Interviewer: The target is the host cell division inhibitor Icd-like protein from Enterobacteriaceae, and the binder is a nanobody.

The target sequence is MYKTNSIWEQRKPGVNQKSFLVVGYAVNKRGLTKHAETTVTAADQKEAITRAAADLRWQGLTYFKALKVFEV

The starting nanobody is EVQLVESGGGVVQPGGSLRLSCAASGFDFSDGTLYWYRQAAGIERELIASIGREGYTFYVDSVKGRFTISRDNSENTMYLQMNSLRAEDTGLYYCAAVRVDEEFFELTIYWGQGTLVTVSS

Predicted complex (target, then binder):
């Protein structure tokens, strides 16, 4: 039986963290679509979009659709 | 034309505190996301904190709990309160203001000149 650590190495986001400004649209508590943006750290754009959606949900904005990601 | 001017840098002992300011002209801070960056000698400039248009803040782990970003829109000024300073916090500190053009999704960034912070015993 072989053991591999390849998945473990992919789970070290703190080593190669970058900062991103994620921009798009979300829905507010009144059901209105509005521009939304937030800054997060992540290893890549895919993780940045996921973290941005979570951060915006804490701000009361749901159904976030990312349109652009900028490394800042 | 946009101008950002930092102030408040200086020399402080480890464990000490400093408060940096960034004043703007030609740019209304309420229109963009504001950032503090720092650059130590021989290292790439790194983002350390941000404050969004609605006042939400973000901090990198190395400064979280020690640094506080804030702004006063009536003075068009942003601040960085730095507590529990360490030697590794030494560097040139820059403010930046970022606007995203919603029509073209283009980013415009404006930089200050930097203010030097030295933490040494």
């Amino acid at each position: 039986m072989y053991k591999t650590n390849s998945i473990w190495e992919q789970r070290k986001p703190g080593v190669n963290q970058k900062s991103f400004l994620v921009v798009g649209y979300a829905v507010n508590k009144r059901g209105l679509t509005k521009h939304a943006e937030t800054t997060v750290t992540a290893a890549d754009q895919k993780e940045a979009i996921t973290r941005a959606a979570a951060d915006l949900r804490w701000q009361g904005l749901t159904y976030f659709k990312a349109l652009k990601v900028f490394e800042v | 034309e946009v101008q950002l001017v930092e102030s408040g840098g200086g020399v402080v002992q480890p464990g000490g505190s400093l408060r940096l300011s960034c004043a703007a002209s030609g740019f209304d801070f309420s229109d963009g996301t504001l950032y503090w960056y720092r650059q130590a000698a021989g290292i790439e400039r790194e983002l350390i904190a941000s404050i969004g248009r609605e006042g939400y803040t973000f901090y990198v782990d190395s400064v979280k709990g020690r640094f506080t970003i804030s702004r006063d829109n009536s003075e068009n000024t942003m601040y960085l309160q730095m507590n529990s300073l360490r030697a590794e916090d030494t560097g040139l500190y820059y403010c930046a203001a970022v606007r995203v053009d919603e029509e073209f999704f283009e980013l415009t960034i404006y930089w200050g000149q930097g203010t030097l912070v030295t933490v040494s015993s």

Where do they meet?

Designer: Mainly on the target's strands, with a helix alongside. Every structure and binding outcome here is a computed prediction, and none comes from an experiment. Numbering runs sequentially along each chain, without an antibody scheme. The nanobody's CDR1 and CDR2 loops face target Glu37 and Thr39, its CDR3 lies against target Val23, Leu67 and Phe70, and its framework reaches target Ser19 and Val72.

Interviewer: Each round is compared with the best design so far, the reference. The first pairs S50I and Y56F in CDR2, where Ser50 grazes target Thr39 and Tyr56 rests on target Gln59. What happens?

Designer: The variant is far less likely to bind, by the model. No reliable pose emerges, so there are no new contacts to read. Isoleucine may crowd position 50, but this pair cannot separate the two mutations.

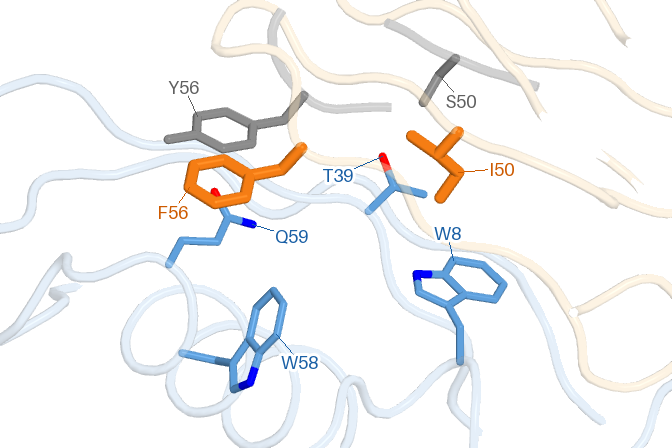
S50I and Y56F with target Trp8, Thr39, Trp58 and Gln59, showing old side chains in gray, new ones in orange and target residues in blue. In every panel, a dashed line is a polar contact in that particular model; the text counts only contacts that most of the models share.

Interviewer: What about Y56E with F58T? Tyr56 meets target Gln59, and Phe58, also in CDR2, covers target Thr39, Val40 and Thr41.

Designer: Predicted binding is about the same, so the reference stays. Glu56 skims target Glu37, Thr38 and Gln59, Thr58 only brushes target Thr39, and binder Ser50 settles against that same threonine. Neither aromatic ring seems essential.

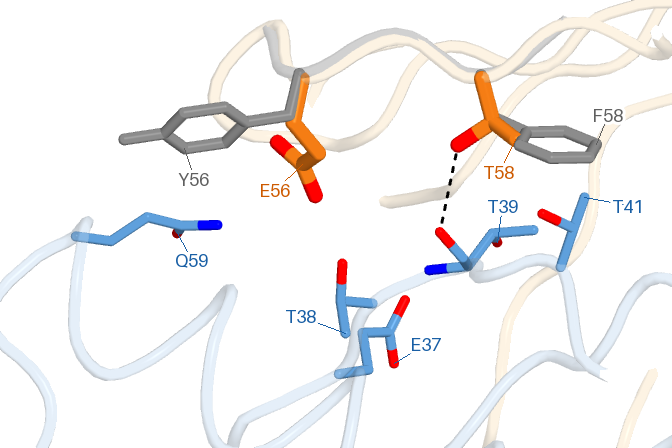
Y56E and F58T with target Glu37, Thr38, Thr39, Thr41 and Gln59, the old binder laid onto the new pose.

Interviewer: In CDR3, Phe105 lies against target Val23, Leu67 and Lys68. How does F105L fare?

Designer: It comes out level in the prediction and is not kept. Leucine retains only the contact with target Leu67, which suggests a smaller hydrophobic side chain can serve here.

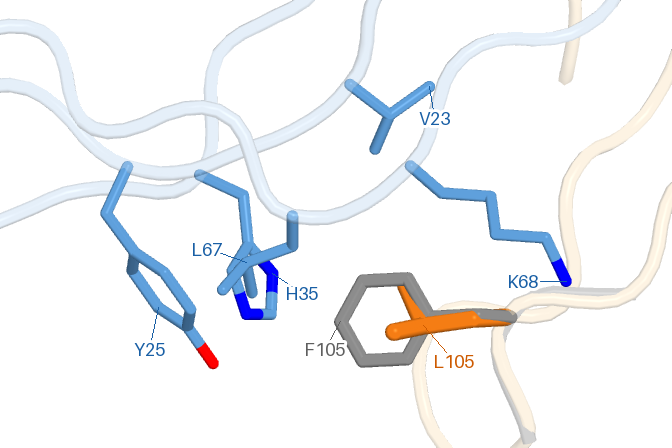
F105L with target Val23, Tyr25, His35, Leu67 and Lys68.

Interviewer: And S50R with Y56L, replacing the serine near target Thr39 and the tyrosine on target Gln59?

Designer: That is a much poorer predicted binder, and the model cannot place it with confidence. Suspicion falls on enlarging residue 50, since position 56 has already tolerated glutamate.

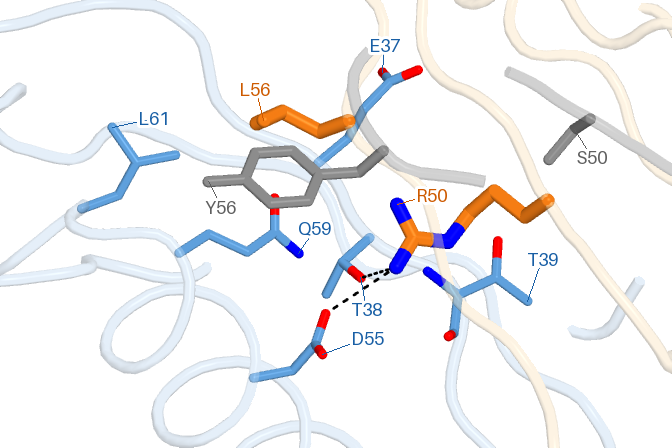
S50R and Y56L with target Glu37, Thr38, Thr39, Asp55, Gln59 and Leu61.

Interviewer: F58K replaces the ring lying across target Thr39, Val40 and Thr41. What follows?

Designer: The mutation is predicted to stabilize the complex, and this becomes the reference. Lys58 hydrogen bonds to target Thr38 and the backbone of Thr39, and forms a salt bridge with Asp55 on the target's helix. Binder Glu102 loses its hydrogen bond to target His35. Lysine's long, positively charged side chain probably suits this spot because it reaches polar partners on both strand and helix.

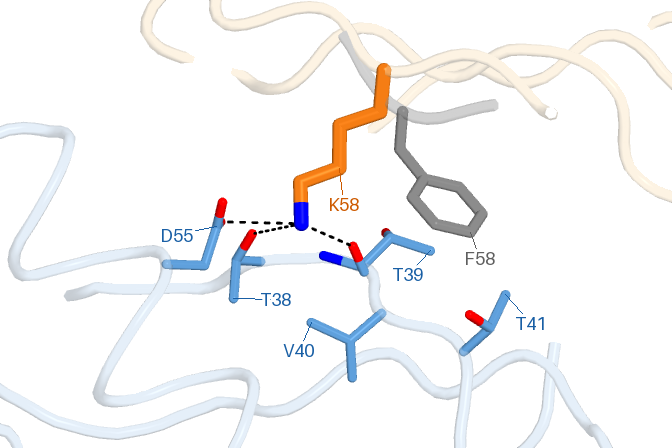
F58K with target Thr38, Thr39, Val40, Thr41 and Asp55.

Interviewer: Next, K58N changes that bridging lysine, and V98I changes a CDR3 valine just within reach of target Leu21.

Designer: The pair comes out behind in the prediction. Asn58 keeps the bond to the backbone of target Thr39 but loses target Thr38 and Asp55. Ile98 meets target Val72 and Ser50 meets target Thr39, while binder Arg53 loses a hydrogen bond to target His35. The missing salt bridge is a plausible cause, though Ile98 may contribute.

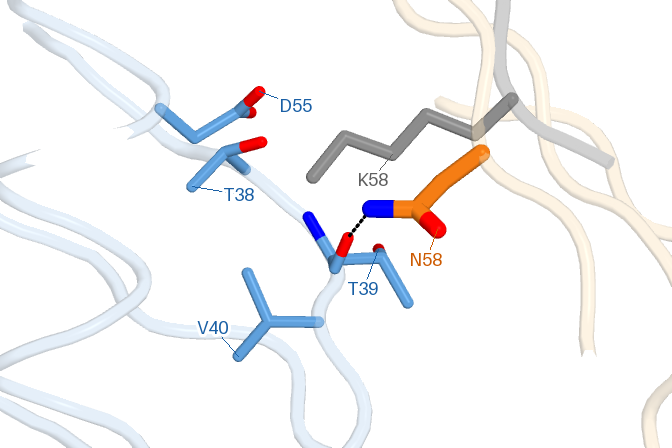
K58N with target Thr38, Thr39, Val40 and Asp55.

Interviewer: How about Y56L with F105M? The tyrosine leans on target Gln59, the phenylalanine on target Val23, Leu67 and Lys68.

Designer: The computed effect is roughly neutral, and neither is carried forward. Leu56 lightly touches target Thr38, Asp55 and Gln59, while Met105 keeps target Val23 and Leu67. Flexible, nonpolar methionine apparently covers enough of that patch.

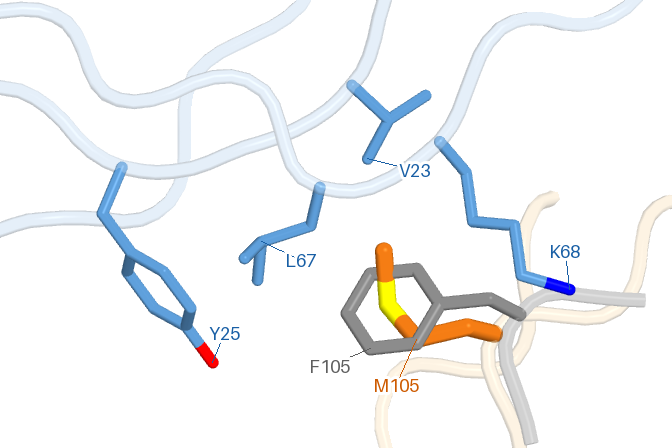
F105M with target Val23, Tyr25, Leu67 and Lys68.

Interviewer: What does S50R do alone, at the serine that grazes target Thr39?

Designer: It is computed to be strongly unfavorable, with no dependable pose. This mutation is therefore sufficient for a large loss. Together with the isoleucine round, it suggests there is little room at position 50, however lightly serine touches the target.

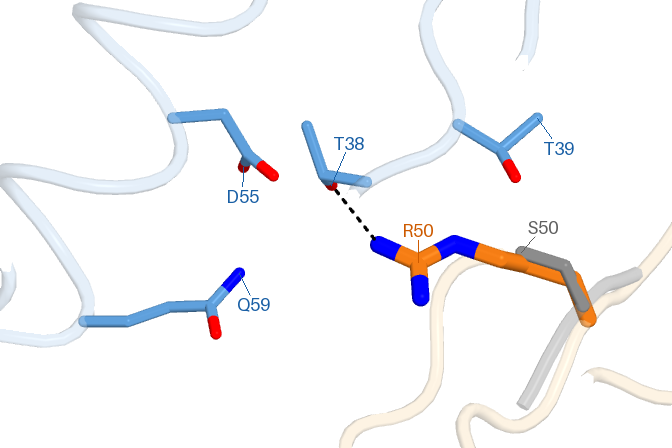
S50R with target Thr38, Thr39, Asp55 and Gln59.

Interviewer: Now K58Y with V100I. Lys58 bonds to target Thr38, Thr39 and Asp55, and Val100 in CDR3 sits on target Val23 and Phe70.

Designer: This variant falls far behind in the prediction. Tyr58 lies on target Thr39 and Val40 and hydrogen bonds to Thr41 through both its backbone and side chain. Ile100 trades target Val23 for Leu21 while keeping Phe70, and binder Leu47 gains target Ser19. The new bonds may not repay the lost charge pair, but the altered CDR3 packing could matter too.

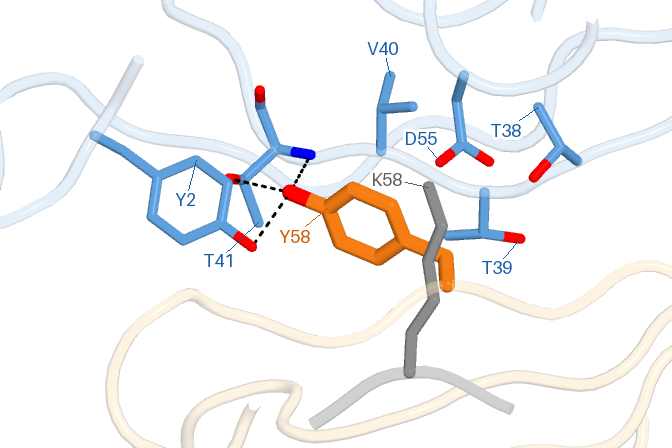
K58Y with target Thr38, Thr39, Val40, Thr41 and Asp55.

Interviewer: V98L and E106V both lie in CDR3, where Val98 brushes target Leu21 and Glu106 brushes target Phe70. What is the result?

Designer: Together they are predicted to destabilize the complex. Leu98 presses against target Leu21 and Val72, Val106 has no lasting contact, and the pose shifts. The larger leucine might push the nanobody out of place, although losing the glutamate could also be responsible.

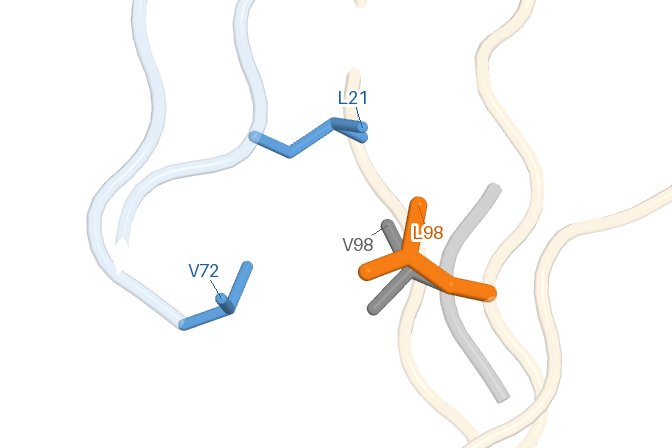
V98L with target Leu21 and Val72.

Interviewer: S50G removes the small side chain beside target Thr39. How does that compare?

Designer: It is about as likely to bind, by the model, so serine stays. Gly50 grazes target Trp8, which also meets binder Leu47 and Lys58 and forms a backbone hydrogen bond with binder Tyr59. These additions bring no clear gain, but the tolerance for glycine fits a position that needs to stay small.

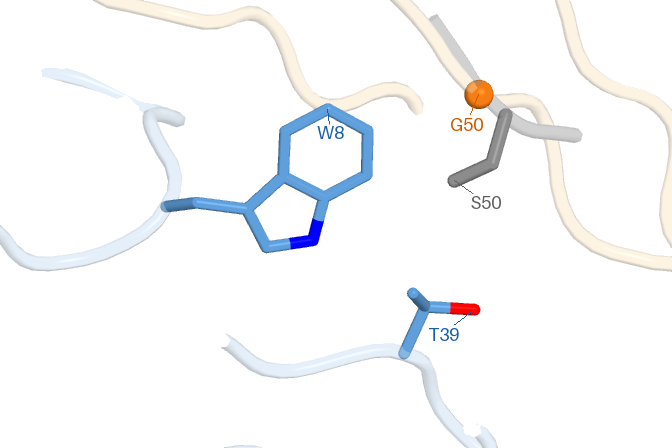
S50G with target Trp8 and Thr39.

Interviewer: Then Y56Q with E102V. Tyr56 rests on target Gln59, and Glu102 in CDR3 has no steady partner in the reference.

Designer: The prediction hardly moves, and the reference holds. Gln56 still meets target Gln59, Val102 touches target His35, and framework Tyr37 gains a hydrogen bond to the backbone of target Val72. Position 56 appears to accept quite varied chemistry.

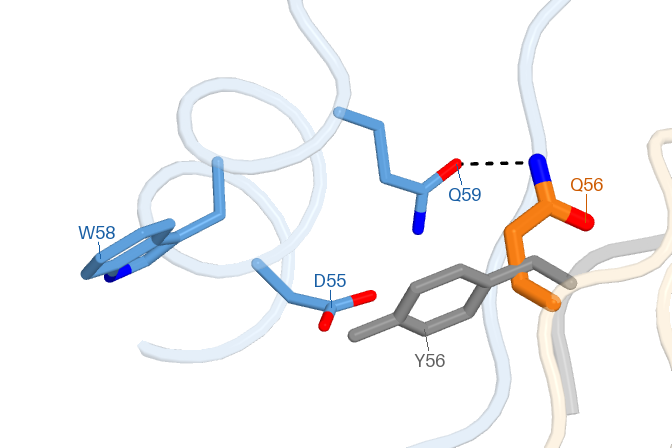
Y56Q with target Asp55, Trp58 and Gln59.

Interviewer: F104T and I109R change two CDR3 residues that make no consistent contact with the target. What happens?

Designer: The result is a better predicted binder, and both mutations join F58K in the reference. Arg109 hydrogen bonds to the backbone of target Glu71 and lies against Val72. Thr104 has no steady contact, and binder Arg53 loses its bond to target His35. Arginine's reach and charge plausibly suit the acidic end of the target chain, though its effect is not separated from that of F104T.

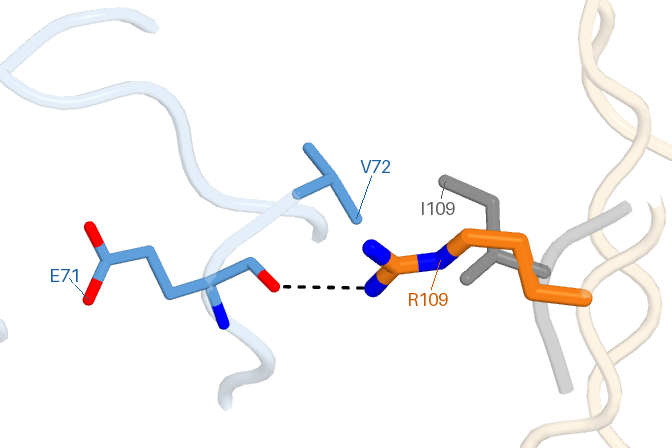
I109R with target Glu71 and Val72.

Interviewer: What about T33L with F105S? Thr33 in CDR1 hydrogen bonds to target Glu37, and Phe105 now spans target Val23, Tyr25, His35, Leu67 and Lys68.

Designer: The combination is computed to be unfavorable. Leu33 touches target Leu21 and Glu37 without the hydrogen bond, and Ser105 keeps only target Lys68. Either the lost polar bond or the uncovered hydrophobic patch could account for it.

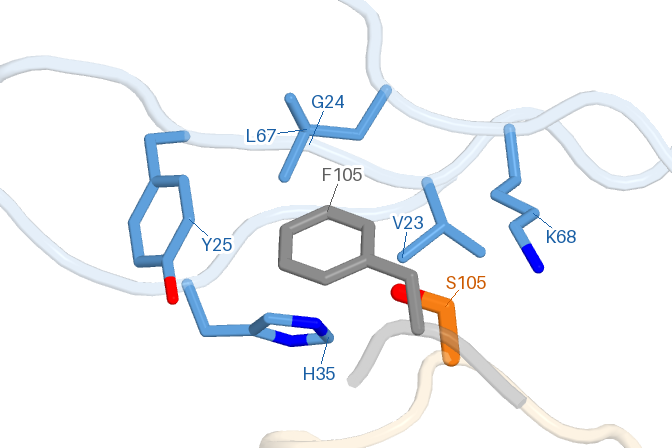
F105S with target Val23, Tyr25, His35, Leu67 and Lys68.

Interviewer: G32H in CDR1 and G52S in CDR2 replace glycines with no regular target contact. How do they do?

Designer: They come out ahead in the prediction, and both enter the reference. Neither new residue touches the target steadily, although binder Arg53 gains packing against target Glu37. The contacts do not really explain the gain. Replacing flexible glycines may steady the loops, but that is conjecture.

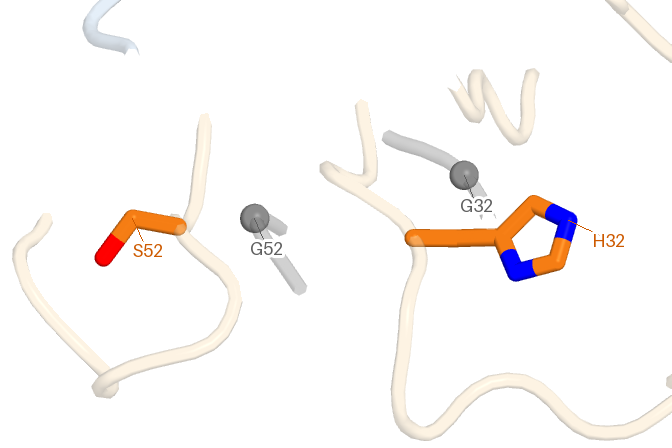
G32H and G52S, with no target residue close enough to be drawn.

Interviewer: And V98L with L107W? Val98 skims target Leu21, and Leu107, also in CDR3, sits on target Phe70.

Designer: By the model, this variant is less likely to bind, and it is not kept. Leu98 rests on target Leu21 and Trp107 on target Phe70, but binder Arg109 loses its bond to the backbone of target Glu71. Added bulk may displace the loop. Every round that enlarges Val98 falls behind, though always with a second mutation present.

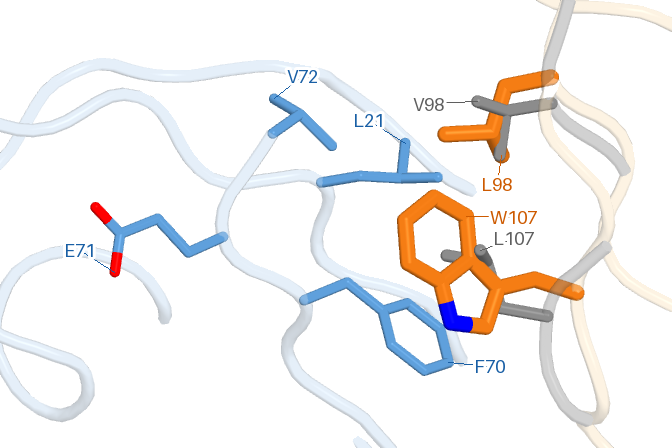
V98L and L107W with target Leu21, Phe70, Glu71 and Val72.

Interviewer: Which variant ranks highest overall?

Designer: The one carrying G32H, G52S, F58K, F104T and I109R. It is a far better predicted binder than the start, and its interface is modelled with confidence.

Its sequence is EVQLVESGGGVVQPGGSLRLSCAASGFDFSDHTLYWYRQAAGIERELIASISREGYTKYVDSVKGRFTISRDNSENTMYLQMNSLRAEDTGLYYCAAVRVDEETFELTRYWGQGTLVTVSS

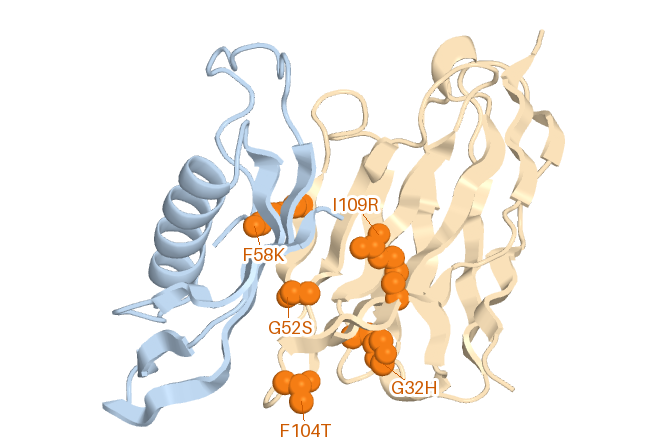
The whole final complex, with the target in pale blue, the binder in pale orange and side chains that differ from the start as orange spheres.

Interviewer: So what does this target want from a binder?

Designer: The predictions favor polar partners along the target's Glu37 to Thr39 stretch. The clearest case is lysine at binder position 58, which bonds to that strand and pairs with target Asp55. Binder Thr33 and Tyr35 add hydrogen bonds to target Glu37 and Thr39.

On the patch around target Val23, Leu67 and Phe70, they favor hydrophobic cover from binder Val100, Phe105 and Leu107, with leucine or methionine tolerated at 105. Binder Tyr35 and Tyr37 rest on target Val72, and Arg109 reaches the backbone of target Glu71. That arginine is favored together with Thr104, as His32 is with Ser52, while binder position 56 is permissive.

The predictions argue most firmly against a large side chain at binder position 50. With less certainty, because the mutations come in pairs, they also discourage replacing Lys58, enlarging Val98, and giving up the Thr33 hydrogen bond along with the hydrophobic side chain at 105.